Binder variants against a Ras-associating domain-containing protein

The target is a Ras-associating domain-containing protein from Obtectomera, or possibly one domain of it: MSLCQMIVRVWCESGAGWAPTHVPVTPHTTCRDVLDCCREPGDEPCLLLSVHSQHGVHVLRDTELPLEVASALGPDVQFVLKYVDEGEWKNMLLFIIINKIILQKL

The starting design is a 70-residue minibinder: NLKENIKIIKDFAKEDPELFKDIRDEAIELVDVLAERMGGKMSKKERLIFAIKLIAAVIKVIKKIKKALQ

Structure prediction before any mutation:
């Protein structure tokens, strides 16, 4: 029996812009595993996001499975690692909630 | 201030209880993710205060959008 193994592309912010990191995953690989693989060493808070033109932006919890997320949203989903300054947490979360409510209610 | 934010929340919860529940549930979920990423640096009190500020901010924006659509 062969294991299902795929590559998840994660866009990671650097000082010069955005660069993709390709992470080999299995159906048991968690979003925490992917985040830890992609992040720079340190304790700065960061988020793993899924971005889709129709479904919007979702903050992925540690326990979610990136292969399940990709299957549910389809091949157009983008995964993004976003470092967040302390002053920006409220504004980022505000944007995410507003976007989700507008897409669902309007 | 916190008192004003609580008033905004209480008033909106009476005006539109179903939308308020959606806003509250999303905000609580996202604050839980923030707490995970902060690695225990965010106390229960800090999480509650942050959630109240976030919910009030969402309500203010929603009211602005509704006014603009009239």
């Amino acid at each position: 029996m062969s294991l299902c193994q795929m590559i998840v592309r994660v866009w990671c912010e650097s000082g010069a812009g955005w660069a993709p990191t390709h992470v080999p995953v299995t159906p048991h690989t968690t979003c925490r595993d992917v985040l830890d693989c992609c992040r720079e060493p340190g304790d700065e808070p960061c988020l793993l996001l899924s971005v889709h033109s129709q479904h919007g932006v979702h903050v992925l919890r540690d326990t979610e499975l990136p292969l399940e997320v990709a299957s549910a949203l389809g091949p157009d989903v983008q995964f993004v690692l976003k470092y967040v300054d302390e002053g920006e947490w409220k504004n980022m979360l505000l944007f995410i909630i507003i976007n989700k409510i507008i897409l669902q209610k309007l | 201030n916190l008192k004003e934010n609580i008033k905004i929340i209480k008033d909106f919860a009476k005006e539109d209880p179903e939308l308020f529940k959606d806003i509250r549930d999303e905000a609580i979920e996202l604050v839980d993710v923030l707490a995970e990423r902060m690695g225990g640096k965010m106390s229960k009190k800090e999480r509650l205060i942050f959630a109240i500020k976030l919910i009030a901010a969402v309500i203010k924006v929603i009211k602005k959008i509704k006014k603009a659509l009239q």

The binder's second and third helices lie against a largely hydrophobic helical surface of the target, from Trp89 to Lys105. Binder Leu30, Phe50, Leu54 and Val58 cover much of it, while binder Glu26 and Asp22 pair with target Lys100 and Lys105. The second helix also reaches a neighbouring strand and loop carrying target Val59, Arg61 and Asp62. All structures and binding effects here are computed, and would need confirming by experiment. Each variant is made from the working design, the best so far, and compared with it.

1. For the Glu26Gln, Val33Lys and Glu36Lys variant, predicted affinity declines sharply. In the working design, Glu26 and Glu36 form salt bridges with target Lys100 and Arg61, and Val33 rests against target Val59 and Arg61. The variant cannot be placed reliably. Making the binder more positive opposite basic residues is a plausible cause, though no single mutation can be blamed.

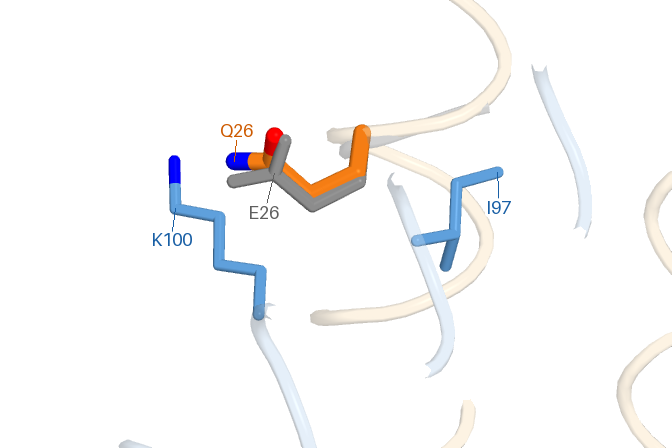
Glu26Gln near target Ile97 and Lys100, with the variant laid onto the earlier pose, the old side chain gray, the new one orange and target residues blue. In every panel, a dashed line is a polar contact in that particular model; the description keeps to bonds found in a majority of the models.

2. Our model suggests that Ile23Trp, Leu30Met and Val33Met together greatly hinder recognition of the target. Ile23 only grazes target Ile101, but Leu30 nestles among target Val59, Leu93, Ile96 and Ile97, with Val33 alongside. No dependable pose emerges. All the replacements are hydrophobic, so the difficulty may be one of size and shape.

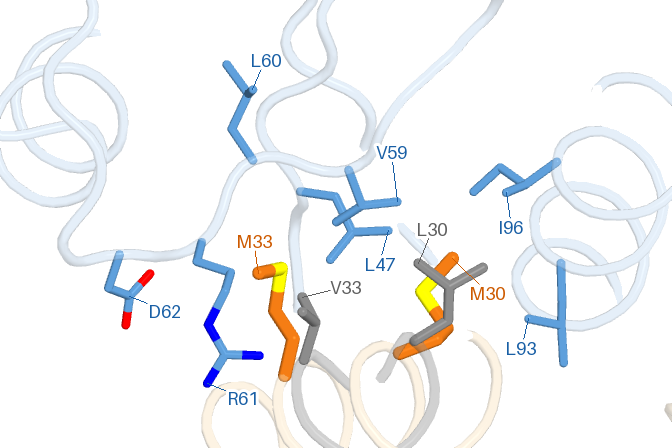
Leu30Met and Val33Met, with target residues including Val59, Arg61, Leu93 and Ile96.

3. With Phe50Tyr, predicted binding suffers. The phenylalanine ring lies against target Trp89, Lys90 and Leu93, and where the tyrosine would sit is uncertain. It adds only a hydroxyl, but a polar group is costly to bury without a partner, which may be the trouble here.

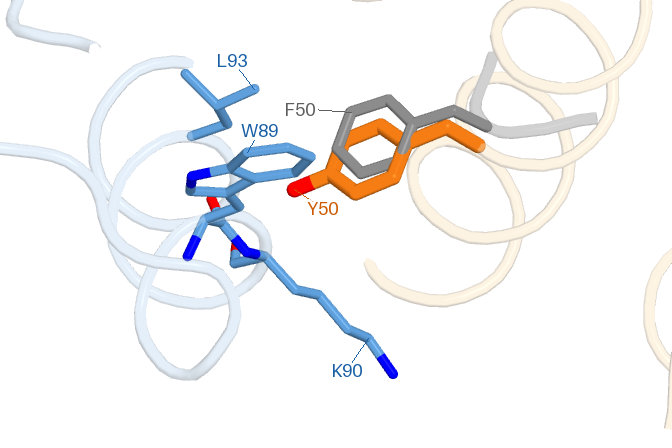
Phe50Tyr beside target Trp89, Lys90 and Leu93.

4. Binding after Lys66Arg is predicted to be about the same. Neither side chain makes a steady target contact from this third-helix position, and the charge is conserved. Elsewhere, binder Glu36 loses its salt bridge to target Arg61 at no evident cost. The working design keeps the lysine.

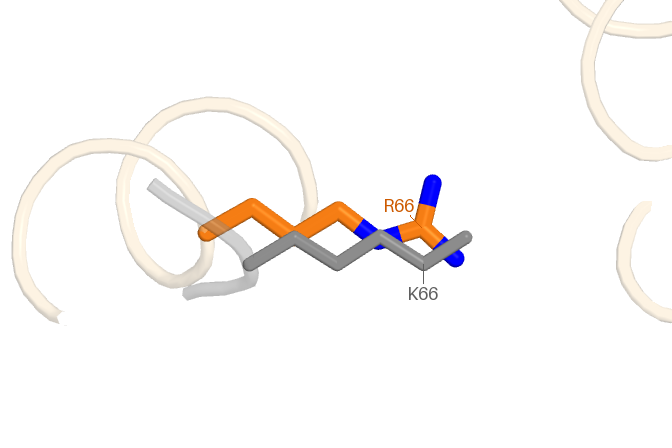
Lys66Arg, with no target residue close enough to draw.

5. For the Asp22Ile variant, computed affinity holds roughly steady. The salt bridge to target Lys105 gives way to a glancing contact, while binder Met38 gains packing against target Trp89. The bridge seems dispensable, or at least easily compensated, and the mutation is not carried forward.

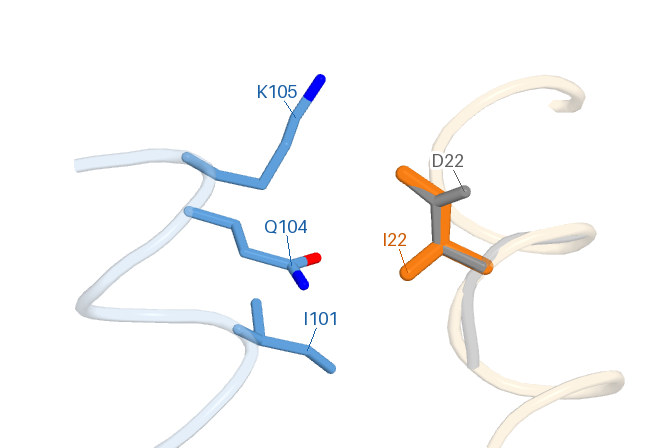
Asp22Ile with target Ile101, Gln104 and Lys105.

6. Our model suggests that combining Ile23Arg, Glu29Met and Phe50Ile severely hinders recognition. Beforehand, Ile23 brushes target Ile101, Glu29 makes a backbone hydrogen bond to target Arg61, and Phe50 meets target Trp89. The new arrangement is unresolved. Losing the aromatic ring could matter, as could a further shift toward positive charge, but the effects cannot be separated.

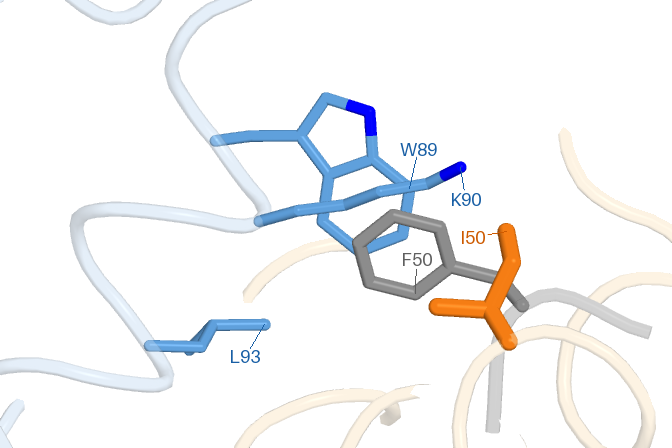
Phe50Ile beside target Trp89, Lys90 and Leu93.

7. With Glu26Lys alone, modelled binding suffers badly. Glu26, on the second helix, lies against target Ile97 and pairs with target Lys100. Although the variant has no trustworthy pose, the likely explanation is that an attraction has become a repulsion between lysines. This single change points to a preference for an acid here.

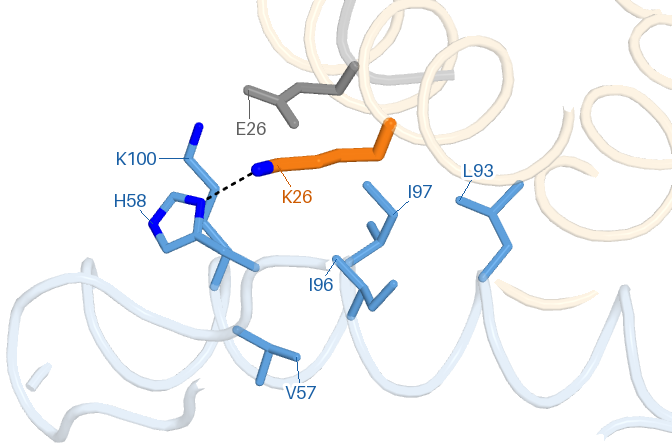
Glu26Lys, with target residues including Ile96, Ile97 and Lys100.

8. Binding after Leu30Met, Ala57Ile and Val58Ile is expected to be much weaker. Leu30 spans the target's strand and helix, Ala57 meets target Leu94, and Val58 sits against target Leu94, Ile97 and Ile98. Longer or bulkier side chains may crowd this close-packed region, but there is no reliable structure to show which is responsible.

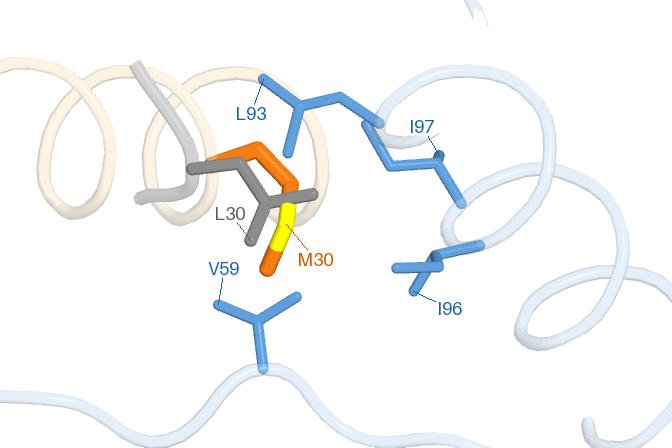
Leu30Met among target Val59, Leu93, Ile96 and Ile97.

9. For the Val33Phe variant, predicted affinity is essentially unchanged. The ring keeps valine's contacts with target Val59 and Arg61 and reaches target Leu47, as binder Leu34 now does. Target Arg61 trades binder Glu36 for Glu29 as its salt-bridge partner. However, binder Leu30 leaves target Ile96, and binder Arg37 loses its hydrogen bond to the backbone of target Leu60. Gains and losses appear to cancel, and Val33 stays.

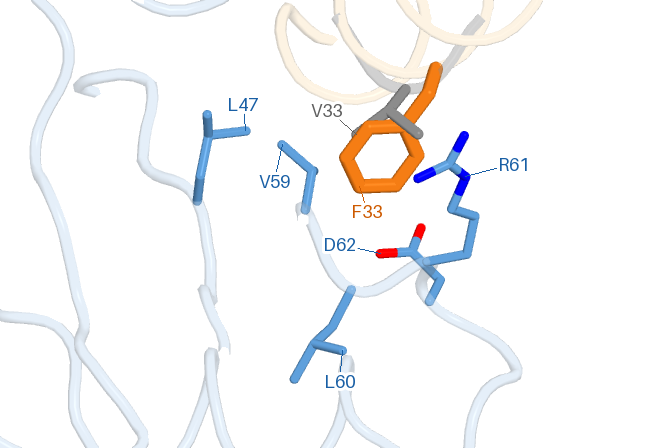
Val33Phe, with target residues including Leu47, Val59 and Arg61.

10. Our model suggests that Lys41His, Ala57Ile and Val58Trp together strongly impair recognition. Lys41, in a binder loop, normally pairs with target Asp43, while Ala57 and Val58 face target Leu94. The complex is too uncertain to read new contacts from. Crowding at 57 and 58 is again plausible, though removing the lysine may also contribute.

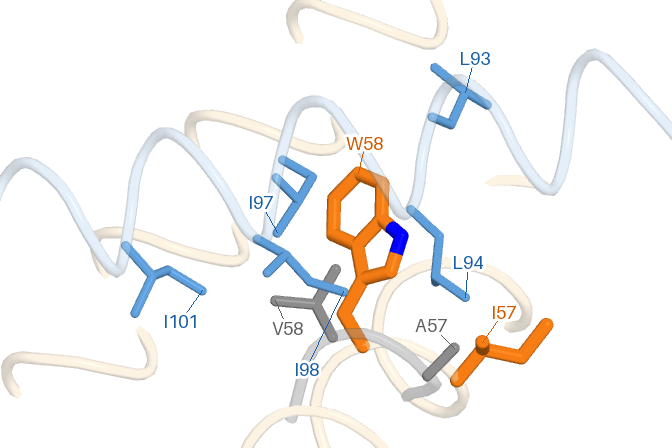
Val58Trp and Ala57Ile, with target residues including Leu94, Ile97 and Ile98.

11. As for Glu36Ser, Phe50Leu and Ala68Lys, predicted binding suffers. Ala68 has no steady target contact, and Glu36's bridge to target Arg61 disappears harmlessly in variants 4 and 9. Suspicion therefore falls on losing the Phe50 ring against target Trp89, although the mutation is not isolated and the variant has no clear pose.

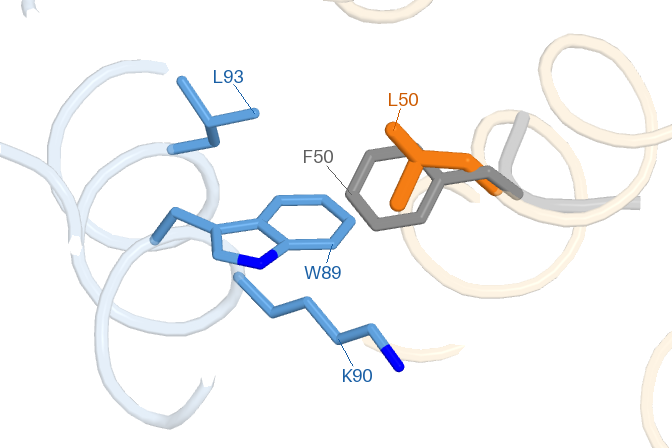
Phe50Leu beside target Trp89, Lys90 and Leu93.

12. Binding after Leu54Asp is computed to be far weaker. Leu54 projects from the third helix onto target Leu93, Leu94 and Ile97. The model finds no convincing placement for the variant, presumably because a carboxylate would have to shed water against a surface offering it no polar partner. The starting sequence remains the working design.

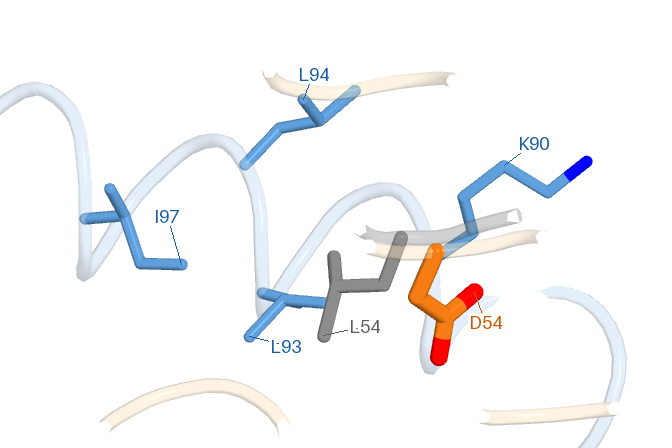
Leu54Asp with target Lys90, Leu93, Leu94 and Ile97.

13. For the Leu34Ala variant, predicted affinity improves. Alanine still touches target Trp89, as the leucine did, and binder Arg37 now lies against that ring too. Target Arg61 releases binder Glu36 and forms salt bridges with binder Glu29 and Asp32. The smaller side chain may let the second helix settle more comfortably. This becomes the working design.

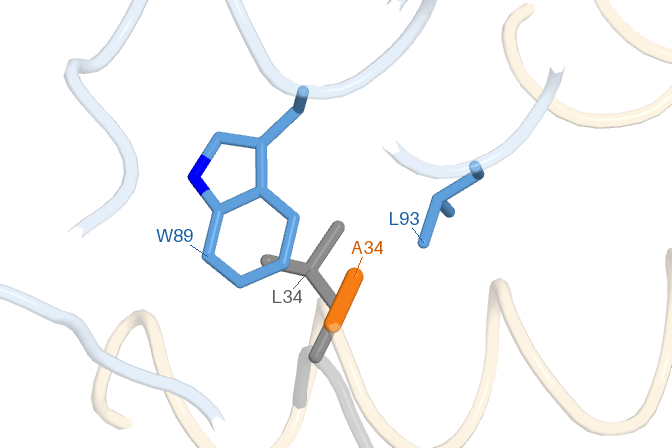
Leu34Ala near target Trp89 and Leu93.

14. Our model suggests that Met38Lys has little effect on recognition. In the working design Met38 leans on target Trp89, and lysine does likewise, probably through the aliphatic part of its side chain. Binder Asp22 also gains packing against target Lys105. The position seems to tolerate a charge, but Met38 is retained.

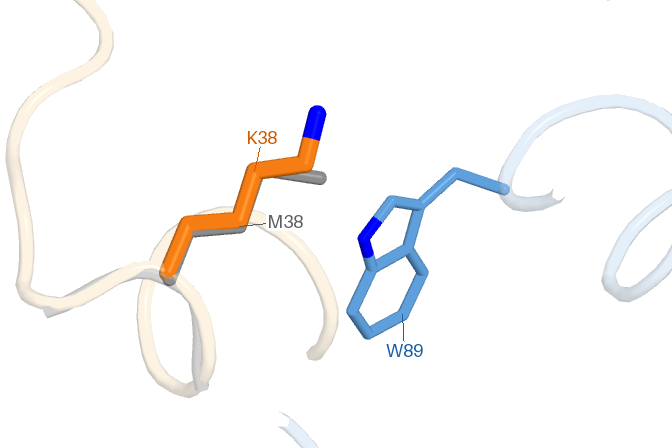
Met38Lys beside target Trp89.

15. In the case of Asp32Leu, modelled binding suffers. Leucine can rest against target Arg61 but cannot replace the aspartate's salt bridge, and farther away binder Ile62 loses contact with target Ile101. This suggests that charge pairing is worth more here than nonpolar contact. Asp32 stays.

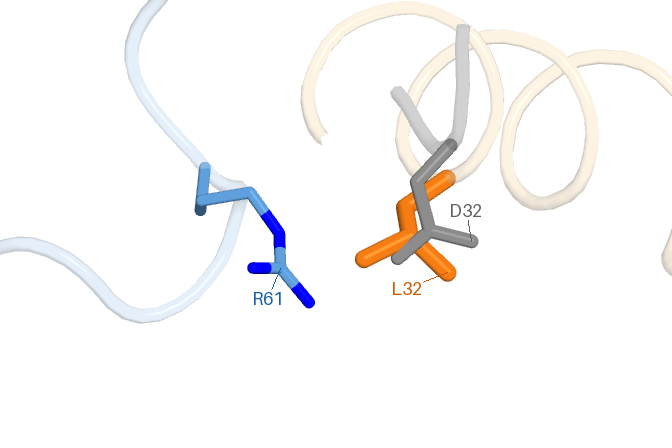
Asp32Leu beside target Arg61.

16. Binding after Glu29Asp, Val33Ile and Lys53Glu is predicted to be stronger. Asp29 preserves the bridge to target Arg61. Val33 contacts only Arg61 in the working design, whereas Ile33 also reaches target Val59. Residue 53 merely skims target Lys90 either way, though reversing its charge may relieve repulsion. Binder Arg37 loses its hydrogen bond to the backbone of target Leu60. The credit cannot be apportioned, and all three mutations enter the working design.

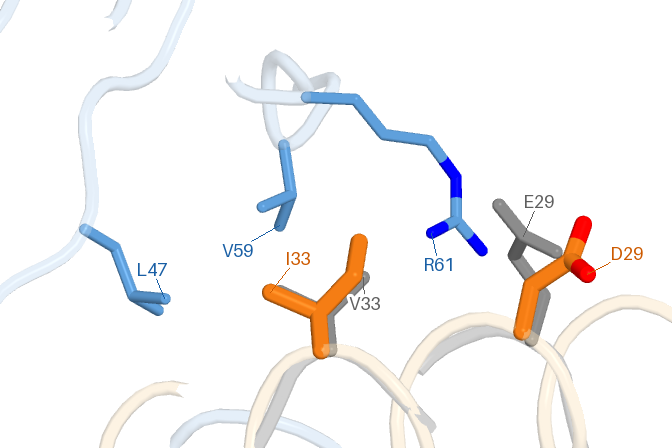
Val33Ile and Glu29Asp with target Leu47, Val59 and Arg61.

17. For the Val58Ala variant, computed affinity improves. Valine sits against target Leu94, Ile97 and Ile98, which alanine hardly reaches. Binder Val61 also loses target Leu94, while binder Lys66 gains contact with target Leu106. These contacts do not readily explain the gain, though less bulk may let the third helix seat differently. The mutation is kept.

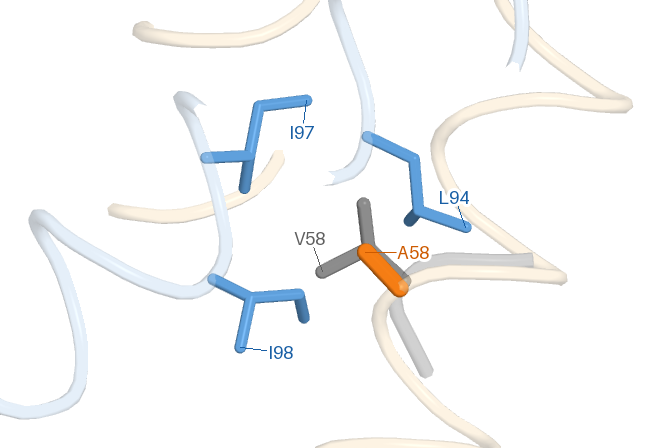
Val58Ala with target Leu94, Ile97 and Ile98.

The best design overall carries Glu29Asp, Val33Ile, Leu34Ala, Lys53Glu and Val58Ala. Its interface is modelled with confidence, and it is predicted to bind far better than the start. Its sequence is: NLKENIKIIKDFAKEDPELFKDIRDEAIDLVDIAAERMGGKMSKKERLIFAIELIAAAIKVIKKIKKALQ

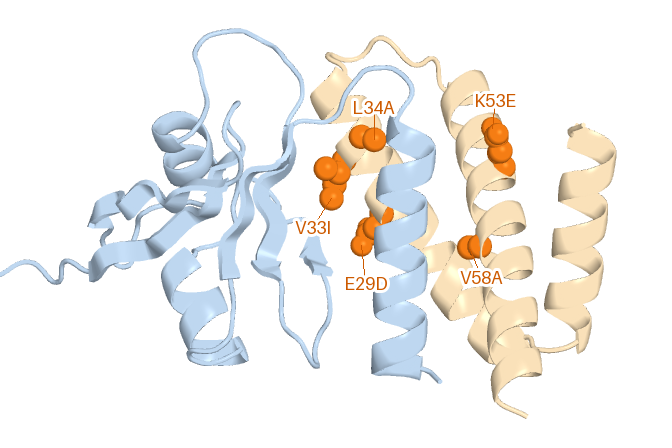
The whole final complex, with the target pale blue, the binder pale orange and the side chains that differ from the start as orange spheres.

Against this target, the predictions favor a hydrophobic core bordered by acids. Binder Leu30, Phe50 and Leu54 cover the surface around target Trp89, Leu93 and Ile97, and binder Val61, Ile62 and Ile65 continue along target Ile98, Ile101 and Ile102. Single mutations support phenylalanine over tyrosine at 50 and a nonpolar residue at 54, while the case for Leu30 rests on its contacts and on combined changes. More bulk is not necessarily useful: alanine is preferred at binder positions 34 and 58, although position 33 accommodates isoleucine or phenylalanine.

Around that core, the predictions favor binder Glu26 opposite target Lys100, and acids at binder positions 29 and 32 near target Arg61, although only Asp29 holds that bridge in the final model. There, binder Glu53 also pairs with target Lys90, and binder Arg37 with target Asp62. The changes to avoid are a positive charge at binder position 26, a carboxylate at 54, a hydrophobic replacement for Asp32, the loss of Phe50 and, more tentatively, larger side chains at 57 and 58.